The target is an apurinic endonuclease-redox-like protein from green plants (Viridiplantae), possibly a single domain of it.

Target sequence: MEGQASGVLPMAKPLSVCHGMGKYEHDQEGRLITAEYATLYVVNAYIPNSGEGLKRLDYRLQQWDVHFAEYLQQLAAKKPVLLTGDLNCAHQEIDIHAPKKNLRSPGFTQEERDSFSKLLIGGGFTDAWRRQHPEITGYTYWNYRFNTRTSNKGWRLDYFLVSETLLEQVHDCFHLTDFMGSDHCPVGLVLRH

Starting minibinder sequence: MKKRKRMYIWPLQVQDANGKDLVILARVKSVDYAIATIQLKKEIRKYLKKNKFSLKKIIFALR

Here is the predicted structure of the unmutated complex.
Amino acid sequence: MEGQASGVLPMAKPLSVCHGMGKYEHDQEGRLITAEYATLYVVNAYIPNSGEGLKRLDYRLQQWDVHFAEYLQQLAAKKPVLLTGDLNCAHQEIDIHAPKKNLRSPGFTQEERDSFSKLLIGGGFTDAWRRQHPEITGYTYWNYRFNTRTSNKGWRLDYFLVSETLLEQVHDCFHLTDFMGSDHCPVGLVLRH
Amino acid sequence: MKKRKRMYIWPLQVQDANGKDLVILARVKSVDYAIATIQLKKEIRKYLKKNKFSLKKIIFALR
Repeated sequence: MEGQASGVLPMAKPLSVCHGMGKYEHDQEGRLITAEYATLYVVNAYIPNSGEGLKRLDYRLQQWDVHFAEYLQQLAAKKPVLLTGDLNCAHQEIDIHAPKKNLRSPGFTQEERDSFSKLLIGGGFTDAWRRQHPEITGYTYWNYRFNTRTSNKGWRLDYFLVSETLLEQVHDCFHLTDFMGSDHCPVGLVLRH
Repeated sequence: MKKRKRMYIWPLQVQDANGKDLVILARVKSVDYAIATIQLKKEIRKYLKKNKFSLKKIIFALR
């Protein structure tokens, strides 16, 4: 009698799947997928890295982040949004192993962290993992160089950001840090219903 | 030409120890969907066992 108490098993098949955000300059690299379900959108994003020497910082902040926030707002006007992805930003100092040594590193500039905060507040999102683990480092990325994985010198770059109305459905958010097949570990979100 | 790593999401339908239905959205970054599937299944099984979740169905990845 699986799923009869909750009806059809949720998220069995999306109603639609869309690639990109509808802007040519952002949609050439396969960075964005949106799956629509009956009660929510799932958005999978790979946000552009600001690049060595911060050469793409202005593009990331002034074009990508602006247009992405608009895209998410359009979705949120219809249904709650569950955003996941490599957001290429360690939001707070706890999200990076050496914050004071990285103040101008891609993914930890003040401008990028401010833009991340604006996305959360303006979009009505909560960082699901950090809400459940307010004081635990939970890195999801370790540079392949310099033994950073074995010394746990990492960054939290992979997130689940959920609309506030979805929070009561979040049972767990987890990182599979024993996975060694990538410089990022798998991450997961457990939803009720 | 070498493909860069992409993020794959699998919805997994599971039940908790009390028989309640849950959905797990698991994501992994890999260069190959088949490799990502194998790797994720291995690690997600450990998580399921730790939490006494039983796997009902793995849904094809969004890609």

All structures, and the effects of each sequence change on binding, are computed predictions rather than measurements.

The first step introduces Tyr47Glu and Arg63Glu into the binder, and the predicted interaction with the target is severely undermined. Tyr47, on the binder's helix, hydrogen-bonds to target Asp172 and rests against Phe174 and Val190. Glutamate loses the hydrogen bond and the Val190 contact and puts a negative charge beside Asp172, a likely source of repulsion. Terminal Glu63 gains a backbone hydrogen bond with target His19. The starting sequence remains the working design.

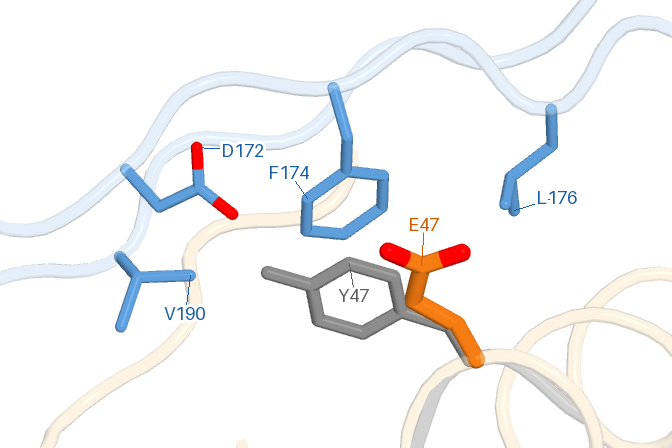
Tyr47Glu beside target Asp172, Phe174, Leu176 and Val190, with the old side chain in gray, the new one in orange and target residues in blue. Only one of the repeated predictions is pictured each time, with dashes for its possible hydrogen bonds; the text counts only contacts that most of the models share.

The variant with Val28Glu and Gln39Asn shows a large loss in predicted affinity. Val28, on the binder's second strand, lies against target Phe179 and Pro186, whereas glutamate keeps only Phe179. A carboxylate is probably a poor match for these nonpolar rings. Asn39 on the helix preserves its Phe179 contact, although its shorter side chain may also contribute. Neither substitution is retained.

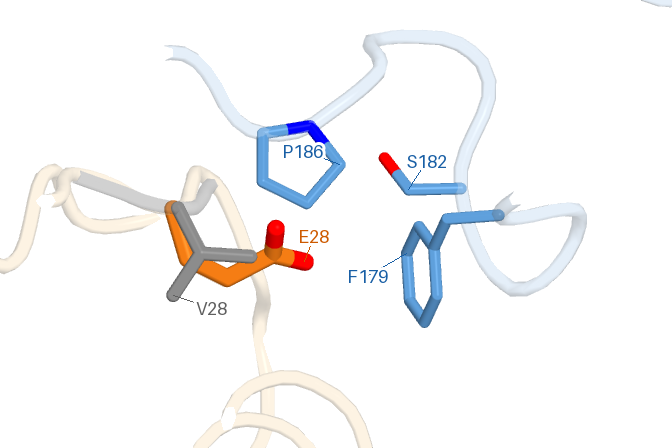
Val28Glu with target Phe179, Ser182 and Pro186.

Modelling Lys29Thr with Arg63Gln suggests essentially unchanged binding. On the second strand, Thr29 gives up the lysine's salt bridge to target Asp86 and its hydrogen bond to His184, but still touches His184 and keeps the backbone hydrogen bond to Ser182. Residue 63 only grazes the target in either form. The salt bridge therefore appears dispensable, and the working design stays as it is.

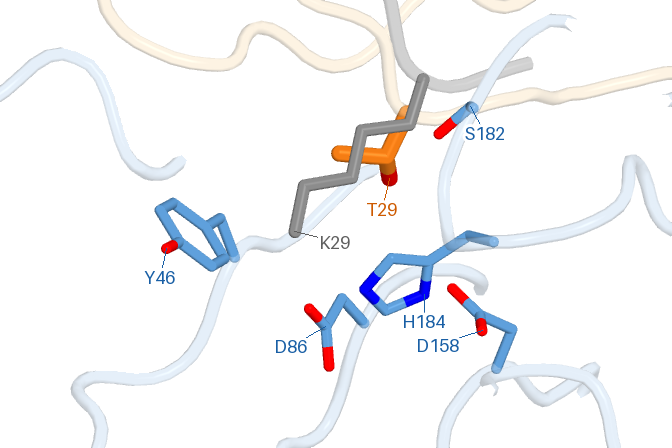
Lys29Thr with target Tyr46, Asp86, Asp158, Ser182 and His184.

For Gln13Lys with Ile24Lys, predicted binding deteriorates sharply. In the working design, Gln13 on the first strand meets target Leu9 and the Pro10 backbone, and Ile24 on the second covers target Phe174 and Val190. The variant cannot be placed reliably on the target, so its contacts are unknown. A charge on the hydrophobic patch beneath residue 24 is one plausible cause, and the pair is discarded.

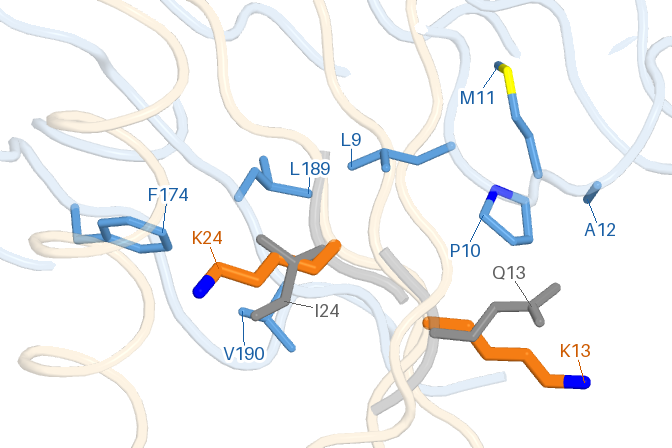
Ile24Lys and Gln13Lys with target Leu9, Pro10, Met11, Phe174 and Val190.

Once Leu25Met and Glu43Leu are made, the modelled interaction is weakened. Leu25 pairs its backbone with target Leu189 and fits its side chain among Met11, Val42, Leu82 and Phe160. Methionine keeps the pairing but loses Val42 and Leu82, suggesting that an unbranched chain fills this pocket less well. On the helix, Leu43 adds target Asp178 to its contacts with Leu176 and Phe179. Both substitutions are dropped.

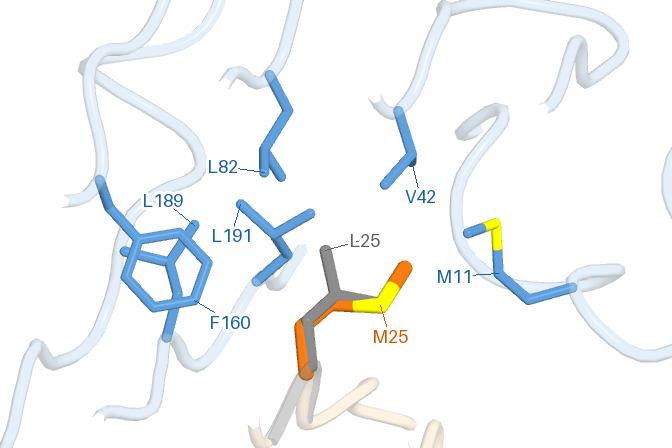
Leu25Met with target Met11, Val42, Leu82, Phe160 and Leu189.

The variant carrying Val23Trp and Ala26Met shows no appreciable change in predicted affinity. Both residues lie on the second strand. Trp23 retains the valine's backbone pairing with target Leu191 and adds packing and a hydrogen bond at target Leu9. Met26 reaches target Phe174 and Leu176, which alanine does not. There is evidently room for larger side chains, but the added contacts bring no clear benefit, and neither is adopted.

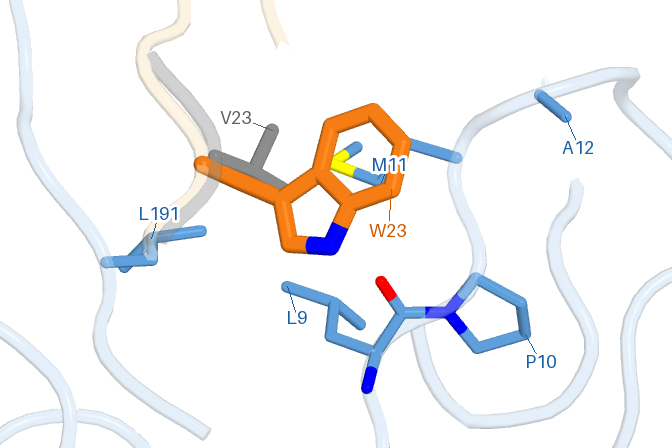
Val23Trp with target Leu9, Pro10, Met11 and Leu191.

Evaluating Ile9Val with Leu25Glu suggests poorer binding. On the first strand, Ile9 touches target Asn44 and Thr84, while the shorter valine scarcely reaches Asn44. Glu25 forms a hydrogen bond to Asn44 but loses target Met11, Val42 and Leu82. Reduced packing at either position, or the cost of burying a carboxylate, could account for the decline. The working design is unchanged.

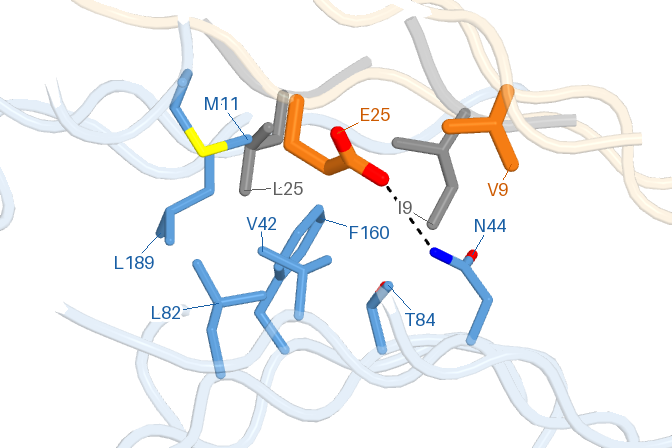
Leu25Glu and Ile9Val with target Met11, Val42, Asn44, Leu82, Thr84 and Phe160.

With Asp21Asn and Ile24Phe, expected binding falls steeply. Phe24 leaves the isoleucine's site on target Phe174 and Val190 and takes up contacts typical of Leu25, namely Val42, Leu82, Phe160 and the backbone of Leu189. Asn21, previously peripheral as aspartate, now touches target Val190. This pattern suggests that the second strand has slipped out of register, so even a hydrophobic replacement may be disruptive here. The pair is not kept.

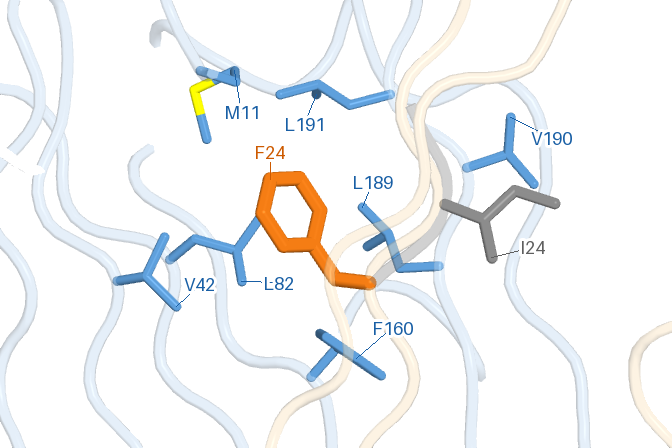
Ile24Phe with target Val42, Leu82, Phe160, Leu189, Val190 and Leu191.

Once Arg27Phe and Lys29Leu are made, the predicted interaction is strengthened. These second-strand substitutions remove salt bridges to target Asp158 and Asp86, respectively, yet preserve the backbone hydrogen bonds to Val187 and Ser182. Phe27 sits against target Asn44, Gly85, Asp158 and Val187, and Leu29 against Tyr46, Asp86 and His184. Close nonpolar packing may be worth more here than ion pairs, which are costly to strip of water, although neither substitution can be credited alone. This variant becomes the working design.

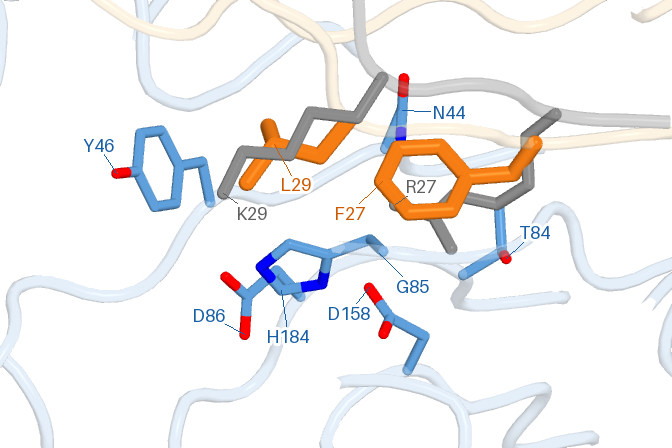
Arg27Phe and Lys29Leu with target Asn44, Tyr46, Gly85, Asp86, Asp158 and His184.

The variant with Leu25Tyr and Glu43Tyr shows a loss in computed affinity. The binder adopts a different pose, in which Tyr25 leaves the target's Val42, Leu82 and Phe160 pocket for Met11 and His193 and pairs with Leu191 instead of Leu189. Tyr43 moves from target Leu176, Asp178 and Phe179 to Asp172, Phe174 and Val190, the site that Tyr47 occupies in the working design. Either ring may fit the original arrangement poorly, and both are set aside.

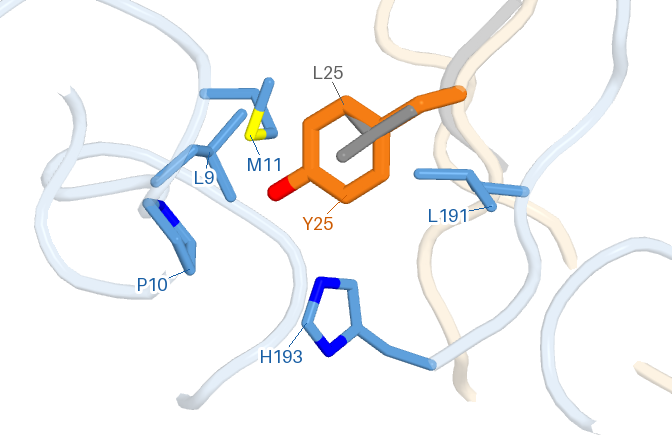
Leu25Tyr, with the old binder laid onto the new pose, beside target Leu9, Pro10, Met11, Leu191 and His193.

Modelling Ile9Leu with Ser30Ala suggests better binding. In the working design, Ile9 now touches only target Asn44, and leucine, which branches farther from the backbone, reaches Thr84 as well. Residue 30 makes little contact with target Gly181 and Ser182 as either serine or alanine, while nearby binder Val28 gains target His184 and Cys185. A closer fit at residue 9 is plausible, but these modest changes do not settle the cause. Both substitutions are carried forward.

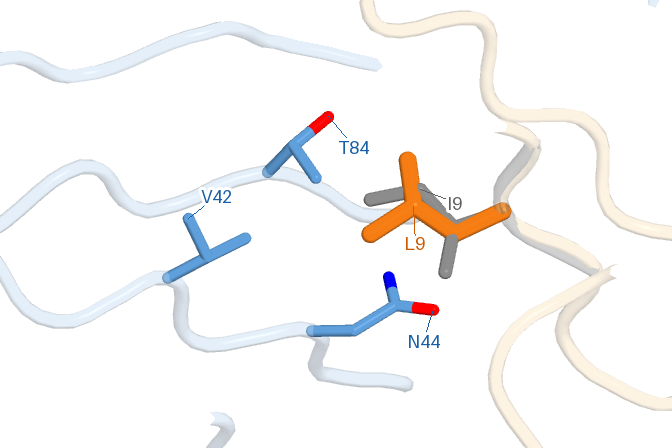
Ile9Leu with target Val42, Asn44 and Thr84.

For Leu9Trp with Leu29Val, predicted binding deteriorates. Trp9 exchanges target Thr84 for Val42, and neighboring binder Met7 loses target Arg31, Leu32 and Ile33, as though the bulky ring displaces the first strand. The shorter Val29 no longer reaches target Tyr46. Threonine, similar in size to valine, was tolerated there in place of lysine, so valine may simply forfeit an advantage of leucine. The working design keeps both leucines.

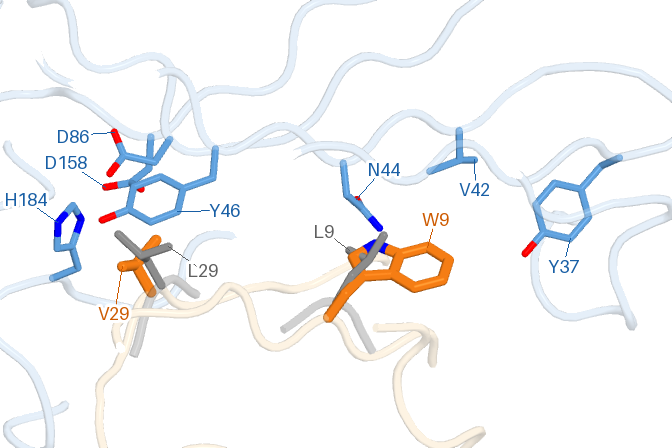
Leu29Val and Leu9Trp with target Val42, Asn44, Tyr46, Asp86 and His184.

Once Met7Lys and Leu40Met are made, the modelled interaction is preserved at about the working design's level. Lys7 keeps the methionine's contacts with target Arg31 to Ile33 and Asn44 to Tyr46, and adds a hydrogen bond to the Gly30 backbone. Its long aliphatic stem can presumably stand in for methionine. On the helix, Met40 touches target Pro186 just as leucine does. Neither is taken up.

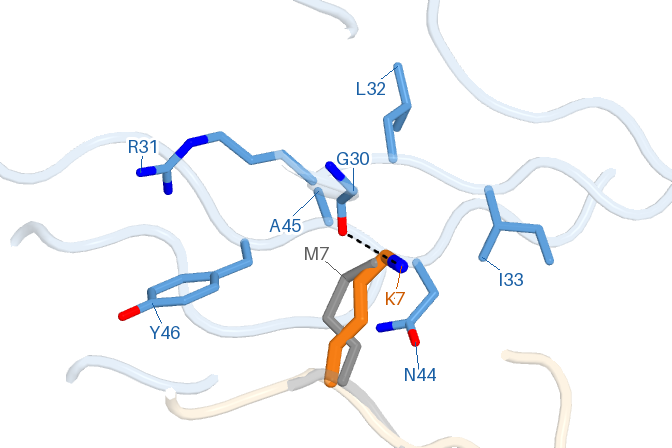
Met7Lys with target Gly30, Arg31, Leu32, Ile33, Asn44, Ala45 and Tyr46.

The variant combining Pro11Lys and Gln39Glu shows no real change in expected affinity. Pro11, on the first strand, has no consistent target contact, whereas lysine touches target Leu9 and Met11 and hydrogen-bonds to Tyr37 and the Pro10 and Ala12 backbone. Glu39 keeps target Phe179 and adds Gly181. The new hydrogen bonds may merely replace bonds to water, and the working design stands.

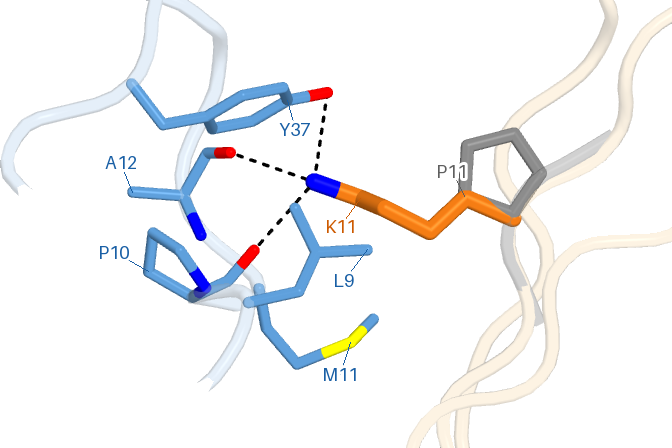
Pro11Lys with target Leu9, Pro10, Met11, Ala12 and Tyr37.

Evaluating Met7Lys with Leu22Tyr suggests that binding holds steady. Lys7 makes the same contacts as before, supporting tolerance at that position. On the second strand, Tyr22 keeps the leucine's contacts with target Val190 and Arg192 and extends to His171 and Leu191. The wider footprint gives no evident advantage, and the pair is not adopted.

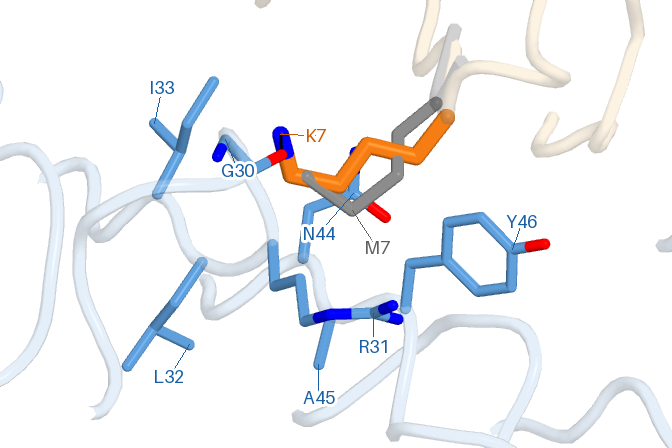
Met7Lys with target Gly30, Arg31, Ile33, Asn44 and Tyr46.

With Ala26Ser and Glu43Trp, predicted binding drops markedly. Ser26, like alanine, only brushes the target. Trp43 escapes the glutamate's proximity to the like charge of target Asp178, but it also loses Phe179 and turns toward Phe174, while binder Leu25 loses target Val42. The large ring may disturb how the helix and strand sit together, although a cost from the polar serine cannot be excluded. Both substitutions are discarded.

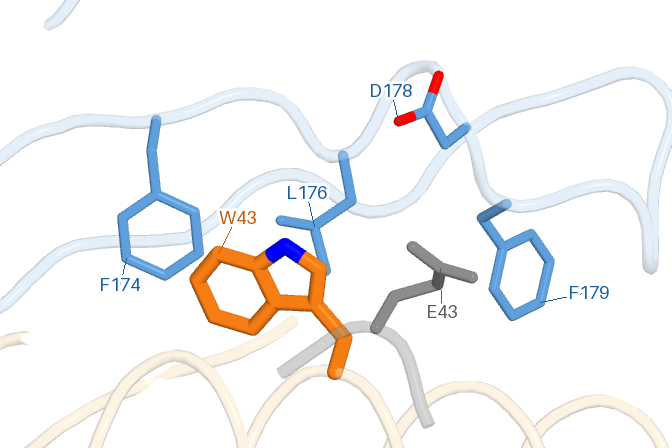
Glu43Trp with target Phe174, Leu176, Asp178 and Phe179.

The best design overall carries Ile9Leu, Arg27Phe, Lys29Leu and Ser30Ala. It is predicted to bind far better than the starting sequence, with a confidently modelled interface.

Final sequence: MKKRKRMYLWPLQVQDANGKDLVILAFVLAVDYAIATIQLKKEIRKYLKKNKFSLKKIIFALR

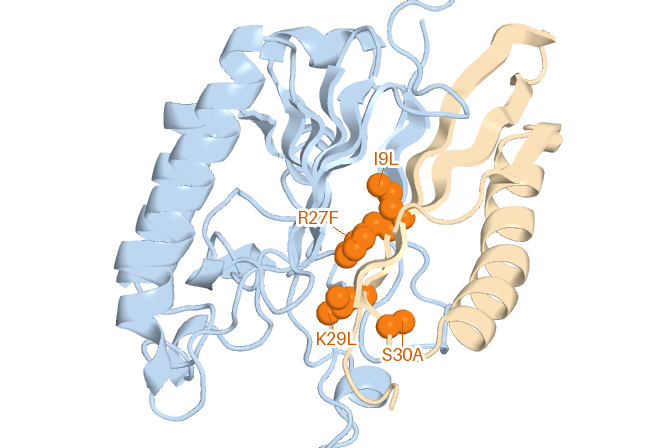
The whole final complex, with the target in pale blue, the binder in pale orange and side chains that differ from the start as orange spheres.

The predictions favor a binder whose second strand stays in register, with residues 23, 25, 27 and 29 making backbone hydrogen bonds to target Leu191, Leu189, Val187 and Ser182. Along that strand they favor isoleucine at 24 over target Phe174 and Val190, leucine at 25 in the Val42, Leu82 and Phe160 pocket, and valine at 28 against Phe179 and Pro186. Phenylalanine at 27 and leucine at 29 are together preferred to basic residues, despite the target's nearby aspartates. Leucine at 9, against target Asn44 and Thr84, is favored in combination with alanine at 30. On the helix, Tyr47 appears well suited to both target Asp172 and the adjacent hydrophobic patch.

Binder positions 7, 11, 22, 23 and 40 accept the alternatives tried without a predicted gain. Because substitutions came in pairs, individual liabilities are inferred, but the predictions argue against charges at 24, 25, 28 and 47, aromatic rings at 9, 24, 25 and 43, and side chains shorter than leucine at 9.